User: A glutamate stands out at this site: it sits mid-helix, just before two neighbouring phenylalanines, so a binder meets charge and grease side by side. The target is a bacterial enamine/imine deaminase, and the binder is an antibody Fv.
Target: MRKIQVKDVPEPKGHYTPAIESGGLVFASGMLPVDLGTGAPIMGSFEEQLEVLFFNLGALLKSAGCTKDDVVKITAYISDIALWARFNAAYSAFFEGHKPARTVVPLGGKLHYGLDVEIEFVAERR
Starting binder: VH: EVQLVESGGGLVQPGGSLRLSCAASGFTDQILLAHWVRQAPGKGLEWVGLILDLFGFAIYDPKFQDRATISADNSKNTAYLQMNSLRAEDTAVYYCARSAGRGKWYWGQGTLVTVSS VL: DIQMTQSPSSLSASVGDRVTITCRASRDVRRRFNWYQQKPGKAPKVLIYYTENLGEGVPSRFSGSGSGTDYTLTISSLQPEDFATYYCLQSYGILFTFGQGTKVEIK

Backbone model:
Amino acid sequence: MRKIQVKDVPEPKGHYTPAIESGGLVFASGMLPVDLGTGAPIMGSFEEQLEVLFFNLGALLKSAGCTKDDVVKITAYISDIALWARFNAAYSAFFEGHKPARTVVPLGGKLHYGLDVEIEFVAERR
Amino acid sequence: EVQLVESGGGLVQPGGSLRLSCAASGFTDQILLAHWVRQAPGKGLEWVGLILDLFGFAIYDPKFQDRATISADNSKNTAYLQMNSLRAEDTAVYYCARSAGRGKWYWGQGTLVTVSS
Amino acid sequence: DIQMTQSPSSLSASVGDRVTITCRASRDVRRRFNWYQQKPGKAPKVLIYYTENLGEGVPSRFSGSGSGTDYTLTISSLQPEDFATYYCLQSYGILFTFGQGTKVEIK
């Protein structure tokens, strides 16, 4: 089992690890649209949150020695079902021709810090 | 130091076209949203649209949808606004604004577009 | 579209006065709400982002508040350099919208 941390990003203060590699797979904790350097939440439009969230996802994948093409499972949480189409547009643009197994869960309420989106993933380490 | 520099403004005949540029430097985060905002003489601020650099697509206020194109060149850290079929009412200072997240916005100095016969 | 109603359109006040500017959105903007100051011939400058957070270098006499559809910018003691036009901006919707502006003039 190997703990994965984005380079030059402080360790989380909560009781969790950003990602763990075990058995050839990488298991990522739920990622929020926060500034990785400061931990500050992105209090902007849904699209501003999505851009930061997917940047953070890419950074964690890189630290794990993975690319977006190695992602096998995505679970996404959105605060409101009305955001689904906007989420899907950004998601599809990020993954292009790669189609991970996917679940999208509309919560009907705000996420931590009042944010609108959170993603966890599993990736395959080759 | 964060800097945004707009260019490409000037005098244009009605029915003409212009391409405005917004070159960015000094940003520490690679993901930058680029917005275009305009202000007609003596009028308020009007949002034109944005480009999401990471995703490569743009969102527009519907009044501009048919005649504006916002794009980006990540290798030059530059966003663009192409305007076609210009009219006298498009005379304005055009600002580029880029978000660094958390609602923080950095603004360029603006570039004047004058549409006049 | 989210419509923004900013009031007043203009006001005159004396140095030292408390000034309040309001904006109402046509629907809940979930505190994704910002205030900008613009002086003649200059680009806008962020004052407040996410309802209540001061922009960098913004004096503490500026404050923001609100929730849901109703948001307020307050200047607790107006100074000569606060002579400007103020705009609200909602950043919740897919389309951003500015209020029409409030011109603050010194009596």
């Amino acid at each position: 089992m190997r703990k994965i941390q984005v380079k030059d990003v402080p360790e989380p203060k909560g009781h969790y690890t950003p990602a763990i590699e075990s058995g050839g797979l990488v298991f990522a904790s739920g990622m929020l649209p926060v500034d990785l350097g400061t931990g500050a939440p992105i209090m902007g439009s849904f699209e501003e949150q999505l851009e930061v969230l997917f940047f953070n996802l890419g950074a964690l994948l890189k630290s794990a020695g993975c690319t977006k093409d190695d992602v096998v499972k995505i679970t996404a949480y959105i605060s409101d079902i009305a955001l689904w189409a906007r989420f899907n547009a950004a998601y599809s643009a990020f993954f292009e021709g790669h189609k991970p197994a996917r679940t999208v869960v509309p919560l009907g309420g705000k996420l931590h810090y009042g944010l609108d989106v959170e993603i966890e993933f599993v990736a395959e380490r080759r | 130091e964060v800097q945004l520099v707009e260019s490409g403004g000037g005098l244009v005949q009605p029915g003409g076209s212009l391409r405005l540029s917004c070159a960015a430097s000094g940003f520490t985060d690679q993901i930058l949203l680029a917005h275009w905002v305009r202000q007609a003489p003596g009028k308020g601020l009007e949002w034109v649209g944005l480009i999401l650099d990471l995703f490569g697509f743009a969102i527009y206020d519907p009044k501009f949808q048919d005649r504006a194109t916002i794009s980006a060149d990540n290798s030059k850290n530059t966003a663009y606004l192409q305007m076609n079929s210009l009219r006298a009412e498009d005379t304005a200072v055009y600002y580029c604004a880029r978000s660094a997240g958390r609602g923080k916005w950095y603004w360029g100095q603006g570039t004047l577009v004058t549409v006049s016969s | 579209d989210i419509q923004m109603t900013q009031s007043p359109s203009s006001l005159s006040a004396s140095v030292g006065d408390r000034v309040t500017i309001t904006c109402r959105a046509s629907r809940d903007v979930r505190r994704r709400f910002n205030w900008y100051q613009q002086k003649p011939g200059k680009a806008p400058k962020v004052l407040i982002y996410y309802t209540e957070n001061l922009g960098e270098g913004v004096p503490s006499r500026f404050s923001g508040s609100g929730s849901g559809t109703d948001y307020t910018l307050t200047i607790s003691s107006l100074q000569p350099e606060d002579f400007a036009t103020y705009y609200c901006l909602q950043s919740y919707g897919i389309l951003f919208t500015f209020g029409q502006g409030t011109k603050v003039e010194i009596k």
How does the starting design meet that glutamate?

Model: The glutamate is Glu51, followed by Phe54 and Phe55. In the model, H:Leu54 packs on all three and makes a backbone hydrogen bond to Glu51, while H:Phe55 packs on Glu51, Phe54 and nearby Ala90, Ala93 and Phe94. Prefixes H: and L: mark the binder's chains, each numbered sequentially, and unprefixed residues are the target's. All structures and binding outcomes here are computed, not measured in a laboratory.

User: How does the variant with asparagine in place of H:Trp105, tyrosine in place of L:Arg32 and serine in place of L:Gly93 fare against the starting design?

Model: It is predicted to fare worse, so the starting design remains the incumbent. L:Arg32, in the first light-chain loop, forms a salt bridge with target Asp116 and a side-chain hydrogen bond to the backbone of Gly114. H:Trp105 and L:Gly93, in the third loops, make only slight contact. The variant has no reliable modelled pose, so its new contacts are unknown. Losing a positive charge opposite Asp116 may contribute, but the three substitutions are not separated.

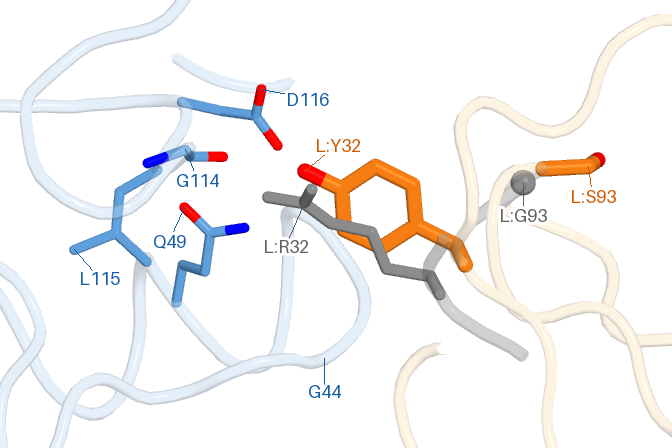
Tyrosine in place of L:Arg32 and serine in place of L:Gly93, laid onto the earlier design's pose, near target Gly44, Gln49, Gly114, Leu115 and Asp116; old side chains are gray, new ones orange and target residues blue. In every panel, a dashed line is a polar contact in that particular model; the text counts only contacts that most of the models share.

User: Describe the change in predicted affinity when tyrosine replaces H:Leu33, threonine replaces H:Phe55 and leucine replaces H:Arg102.

Model: Predicted affinity falls, and the incumbent stands. H:Phe55, in the second heavy-chain loop, covers target Leu50, Glu51, Phe54, Ala90, Ala93 and Phe94. H:Leu33 packs on Glu48 and Glu51, and H:Arg102 on Ala40. The model gives no trustworthy placement for the replacements. Threonine is smaller and more polar than phenylalanine, so it probably covers that greasy patch less well, though the fall belongs to the set.

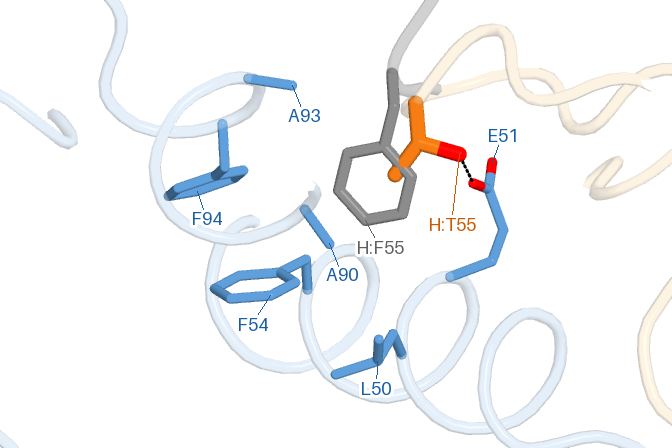
Threonine in place of H:Phe55, with target Leu50, Glu51, Phe54, Ala90, Ala93 and Phe94.

User: Would you expect asparagine in place of both H:Asp29 and H:Leu52 to loosen this binder's hold on the target?

Model: Yes, the hold is predicted to loosen, and neither substitution is kept. H:Asp29, in the first heavy-chain loop, sits near target Asp35, so removing its negative charge looks sensible on paper. H:Leu52, in the second loop, packs on the side chain of Glu47. Polar asparagine is probably a poorer packing partner there, but the variant's pose is too uncertain to show it, and the two effects cannot be split.

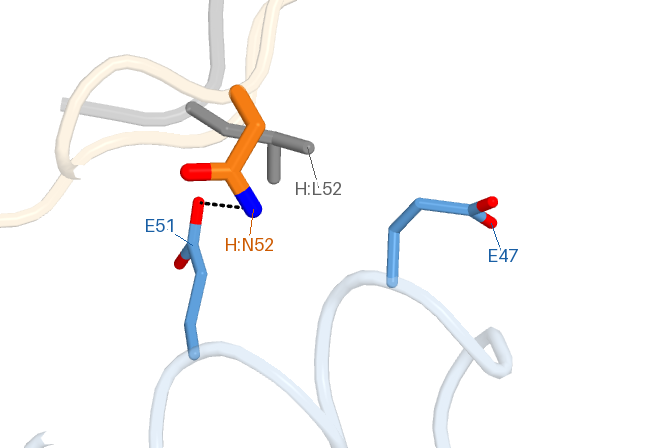
Asparagine in place of H:Leu52, with target Glu47 and Glu51.

User: How does the variant with leucine in place of H:Asp53 and phenylalanine in place of H:Leu54 compare with the incumbent?

Model: It is predicted to fare far better, and it becomes the incumbent with both substitutions. H:Asp53 only grazes target Glu51, whereas H:Leu53 makes a backbone hydrogen bond to it. H:Phe54 keeps its own backbone bond to Glu51 and packs on Phe54, Phe55 and, newly, Phe94. H:Leu32 also gains packing on Glu48 and Val52. Removing an acidic side chain beside Glu51 may help, but the gain belongs to the pair.

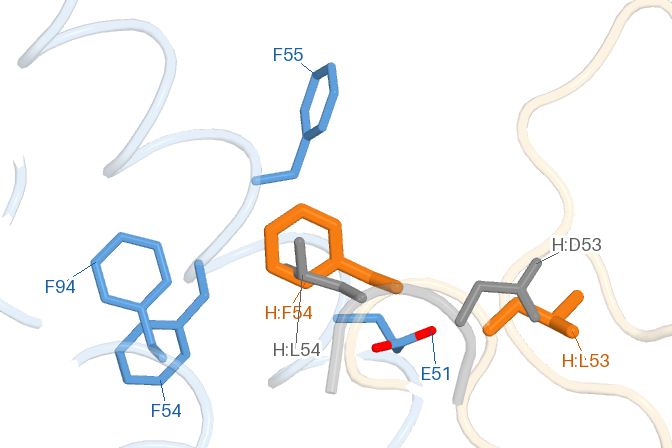
Phenylalanine in place of H:Leu54 and leucine in place of H:Asp53, with target Glu51, Phe54, Phe55 and Phe94.

User: Describe the change in predicted affinity when leucine replaces H:Gly101, tyrosine replaces L:Arg32 and leucine replaces L:Phe96.

Model: Predicted affinity holds about steady, so the incumbent is retained. L:Arg32 gives up its salt bridge with Asp116 and its bond to the Gly114 backbone. L:Tyr32 instead packs on target Gly44 and Asp116 and hydrogen-bonds to Gln49, Lys110 and Asp116. L:Leu96 loses the packing L:Phe96 had on Ser45, and position H:101 touches the target only lightly either way. Tyrosine's polar hydroxyl plausibly offsets some of the lost charge pairing.

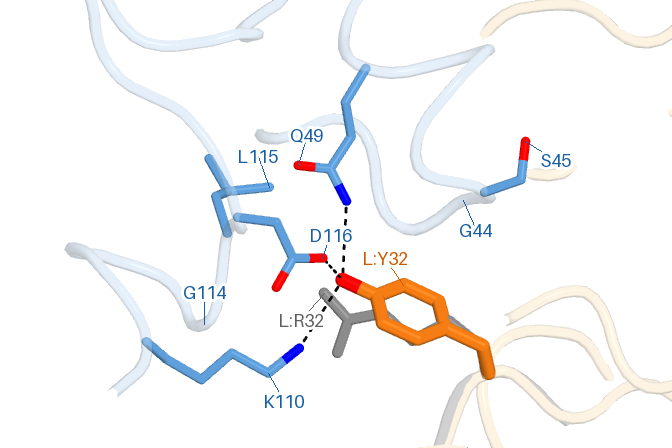
Tyrosine in place of L:Arg32, with target Gly44, Ser45, Gln49, Lys110, Gly114, Leu115 and Asp116.

User: Would you expect tryptophan in place of H:Phe54, arginine in place of L:Tyr92 and methionine in place of L:Ile94 to loosen the hold?

Model: Yes, the predicted hold loosens greatly, and the incumbent stays. H:Trp54 keeps the backbone bond to Glu51 and packs on Glu51, Val52 and Phe55, but loses target Phe54 and Phe94. Neighbouring H:Phe55 loses Leu50 and Glu51. On the light chain, L:Arg92 gains a salt bridge with Asp80, while L:Met94 shifts from Arg86 to Ala85. Tryptophan's extra bulk may disturb the packing, though the three changes are not isolated.

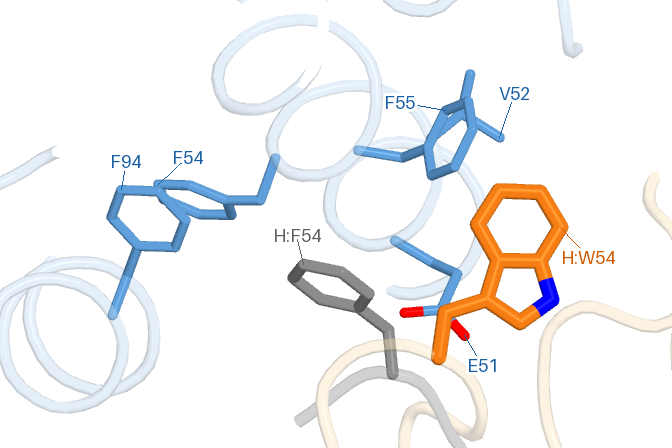
Tryptophan in place of H:Phe54, with target Glu51, Val52, Phe54, Phe55 and Phe94.

User: How does the variant with leucine in place of H:Phe55 and proline in place of L:Ser91 fare against the incumbent?

Model: It is predicted to fare far better, and both substitutions carry forward in a new incumbent. H:Leu55 keeps the backbone hydrogen bond to Glu51 and packs on target Phe54, Ala90 and Phe94, giving up Leu50, Glu51 and Ala93. L:Pro91, in the third light-chain loop, still only brushes Ser45. H:Arg102 gains packing on Met43. The contacts do not explain so large a gain, and neither substitution can claim it alone.

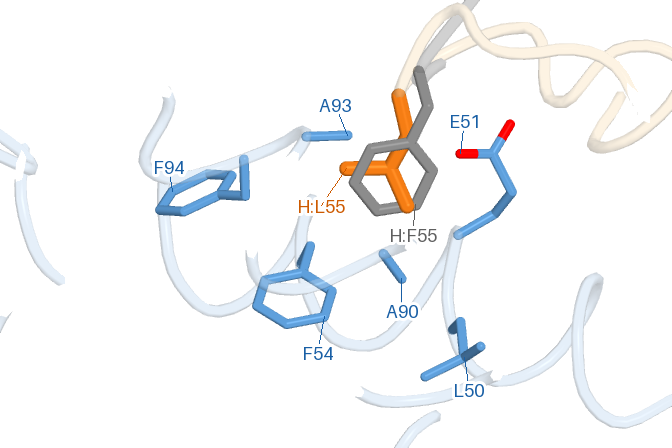
Leucine in place of H:Phe55, with target Leu50, Glu51, Phe54, Ala90, Ala93 and Phe94.

User: Describe the change in predicted affinity when proline replaces H:Ile31, phenylalanine replaces H:Ser99 and tyrosine replaces L:Pro91.

Model: Predicted affinity is about unchanged, so none of the three is adopted. Position H:31 has no lasting target contact before or after. H:Phe99 exchanges the serine's hydrogen bond to Glu48 for packing on the same residue. L:Tyr91 packs on Gly44 and Ser45, where proline made little contact, but H:Arg102 loses its packing and backbone bond at Met43. These gains and losses may roughly cancel.

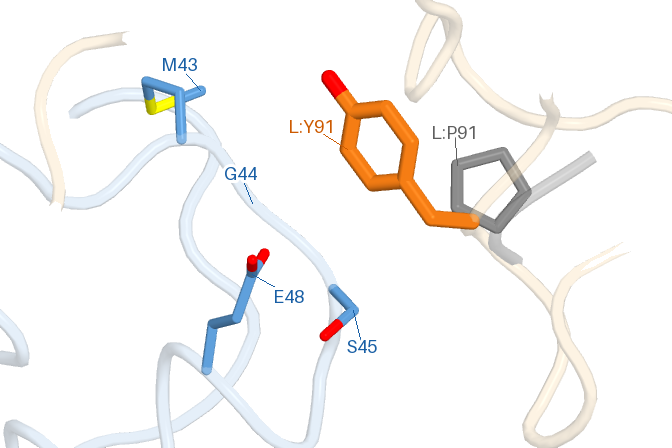
Tyrosine in place of L:Pro91, with target Met43, Gly44, Ser45 and Glu48.

User: Would you expect glycine in place of H:Leu32 and asparagine in place of H:Gly103 to loosen the hold?

Model: No, the predicted hold is about the same, and the incumbent is unchanged. H:Leu32 packs on target Glu48, Glu51 and Val52. Glycine has no side chain to do that, but its backbone hydrogen-bonds to Glu51. H:Asn103 packs on Met43, while H:Arg102 loses its contacts there and H:Ser99 loses its bond to Glu48. The new contacts may compensate for the lost ones.

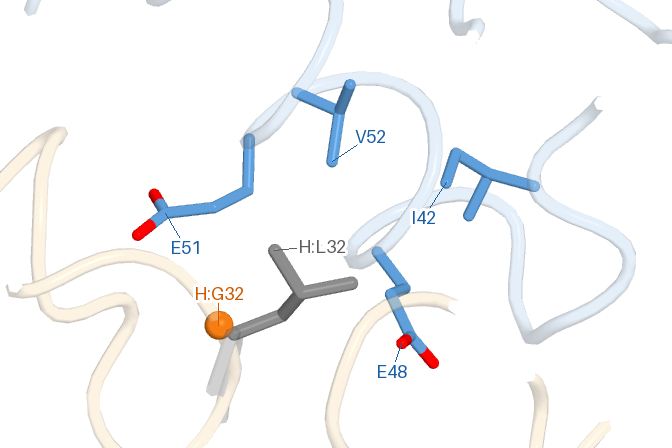
Glycine in place of H:Leu32, with target Ile42, Glu48, Glu51 and Val52.

User: How does the variant with arginine in place of H:Leu52, serine in place of H:Leu55 and phenylalanine in place of L:Tyr92 compare with the incumbent?

Model: It is predicted to fare far worse, and the incumbent holds its place. H:Leu52 packs on Glu47 and Glu51, H:Leu55 on Phe54, Ala90 and Phe94, and L:Tyr92 makes a backbone hydrogen bond to Arg86. No dependable pose emerges for the variant. Small, polar serine is a likely mismatch for the greasy surface under H:Leu55, but the blame cannot be divided among the three.

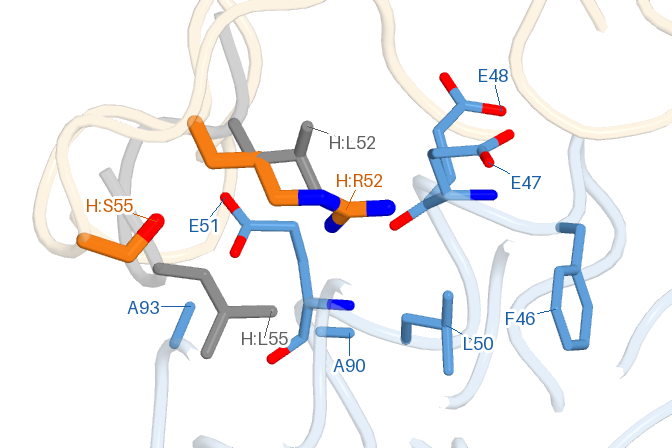
Serine in place of H:Leu55 and arginine in place of H:Leu52, laid onto the earlier design's pose, with target Phe46, Glu47, Glu48, Leu50, Glu51, Ala90 and Ala93.

User: Describe the change in predicted affinity when aspartate replaces H:Leu33, alanine replaces L:Gly93 and tyrosine replaces L:Phe96.

Model: Predicted affinity falls sharply, and the incumbent remains. H:Leu33 packs on Glu47 and Glu48, whereas H:Asp33 brings a negative charge close to Glu48. That repulsion is a plausible cause, though not an isolated one. L:Tyr96 actually gains hydrogen bonds to Ser45 and Glu47, and L:Ala93 touches Arg86 as lightly as glycine did.

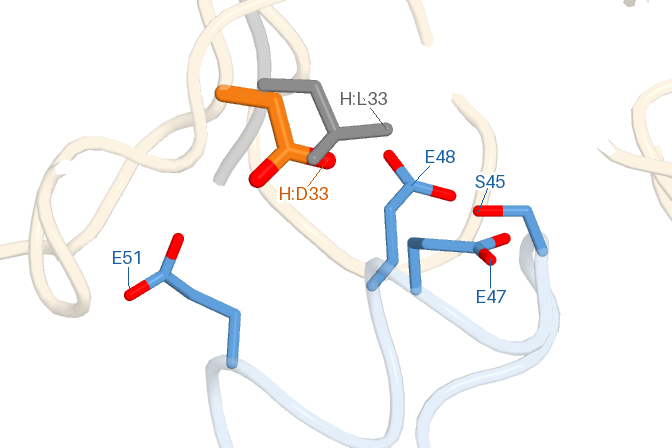
Aspartate in place of H:Leu33, with target Ser45, Glu47, Glu48 and Glu51.

User: Would you expect methionine in place of H:Leu52 and threonine in place of H:Gly101 to loosen the hold?

Model: No, the predicted hold is about unchanged, and the incumbent is kept. H:Met52 still packs on Glu47 and Glu51 and adds Leu50, consistent with one flexible, nonpolar side chain standing in for another. H:Thr101 packs on Ile42 but loses the glycine's backbone bond to Glu48, and H:Phe57 loses its packing on Ala90 and Ala93.

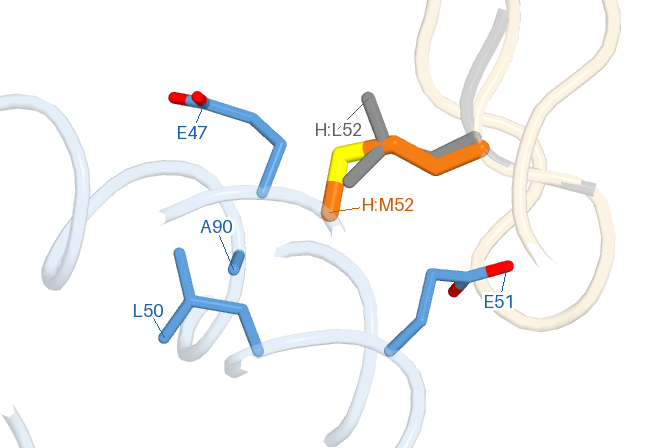
Methionine in place of H:Leu52, with target Glu47, Leu50, Glu51 and Ala90.

User: How does the variant with histidine in place of H:Leu52, isoleucine in place of H:Phe54 and tryptophan in place of L:Gly93 fare?

Model: It is predicted to fare far worse than the incumbent, which stands. H:Phe54 packs on target Phe54, Phe55 and Phe94, and H:Leu52 on Glu47 and Glu51; L:Gly93 barely meets Arg86. The variant's pose is unreliable, so its contacts cannot be compared. Isoleucine lacks the aromatic ring that faces those phenylalanines, a possible reason among three untested separately.

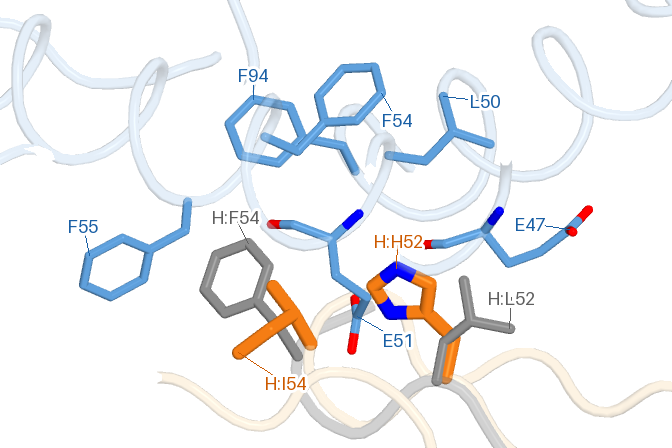
Isoleucine in place of H:Phe54 and histidine in place of H:Leu52, laid onto the earlier design's pose, with target Glu47, Leu50, Glu51, Phe54, Phe55 and Phe94.

User: Describe the change in predicted affinity when asparagine replaces H:Gln30 and arginine replaces H:Leu52.

Model: Predicted affinity drops sharply, and the incumbent stays. Yet H:Arg52 packs on Glu47 and Glu51 and forms a salt bridge with Glu47, and H:Asn30 gains a hydrogen bond to Asp35. Against that, H:Leu33 and H:Ile59 lose their packing on Glu47, and H:Gly101 loses its backbone bond to Glu48. Disrupted neighbours may outweigh the new charge pair, but the contacts do not settle it.

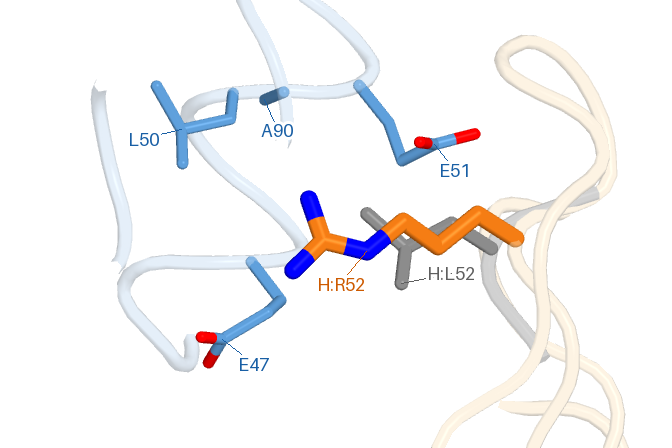
Arginine in place of H:Leu52, with target Glu47, Leu50, Glu51 and Ala90.

User: Would you expect proline in place of H:Ile31, aspartate in place of L:Arg30 and tyrosine in place of L:Pro91 to loosen the hold?

Model: No, the predicted hold tightens, and all three substitutions enter the new incumbent. L:Arg30 pairs with Asp80, while L:Asp30 forms a salt bridge with Lys110, despite lying near the like charge of Asp116. L:Tyr91 packs on Gly44 and Ser45, and L:Arg32 gains a side-chain hydrogen bond to the Gly44 backbone. H:Pro31 has no steady contact. The opposite charge facing Lys110 may help, but the trio is not dissected.

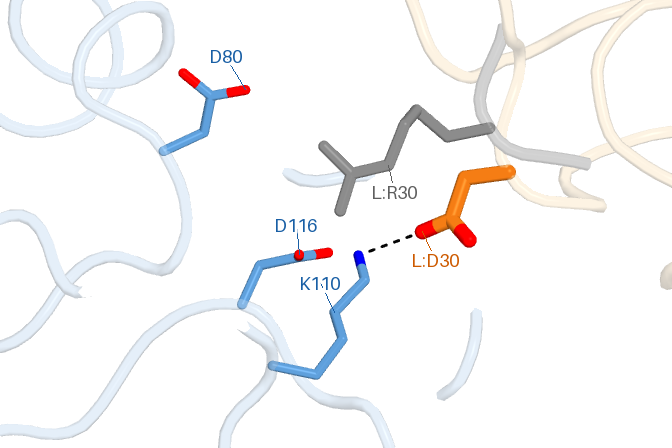
Aspartate in place of L:Arg30, with target Asp80, Lys110 and Asp116.

User: Which design is best overall, and what does this target want from a binder?

Model: That latest incumbent is the overall best, predicted to be far better than the start.
Best design: VH: EVQLVESGGGLVQPGGSLRLSCAASGFTDQPLLAHWVRQAPGKGLEWVGLILLFLGFAIYDPKFQDRATISADNSKNTAYLQMNSLRAEDTAVYYCARSAGRGKWYWGQGTLVTVSS VL: DIQMTQSPSSLSASVGDRVTITCRASRDVDRRFNWYQQKPGKAPKVLIYYTENLGEGVPSRFSGSGSGTDYTLTISSLQPEDFATYYCLQYYGILFTFGQGTKVEIK

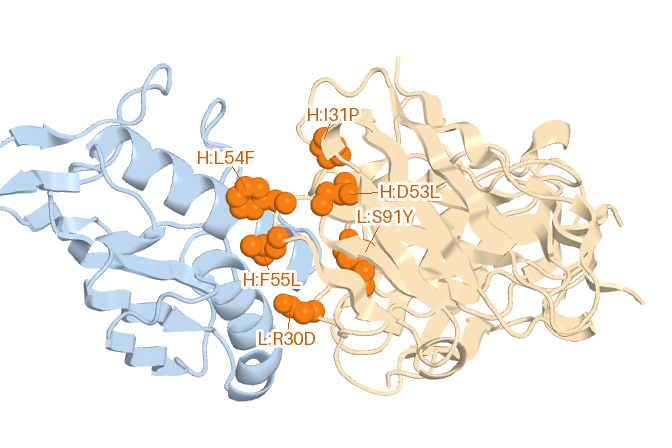
The whole final complex, with the target pale blue, the binder pale orange and the side chains that differ from the start shown as orange spheres.

User: Which positions carry the interface, and what should be avoided?

Model: The predictions favor a greasy second heavy-chain loop against the target's helices. Phenylalanine at H:54 faces Phe54, Phe55 and Phe94; the sets containing tryptophan or isoleucine there do badly. Leucine at H:55 suits Phe54, Ala90 and Phe94, while sets with threonine or serine lose. H:52 favors leucine, with methionine apparently tolerated; asparagine, arginine and histidine all appear in losing sets, so Glu47 nearby is no simple invitation to add positive charge. At H:33, leucine is safer than aspartate, which faces Glu48, or tyrosine, though both were tried only in company.

On the light chain, the final model pairs L:Asp30 with Lys110 and L:Arg32 with Asp116. Tyrosine at L:32 gives mixed results across its sets, and L:91 accepts tyrosine beside Gly44 and Ser45. In short, the predictions favor nonpolar side chains over the helices and matched charges at the edge, and they warn against polar replacements within the greasy patch. Most substitutions were tested together, so these are leanings, not rules.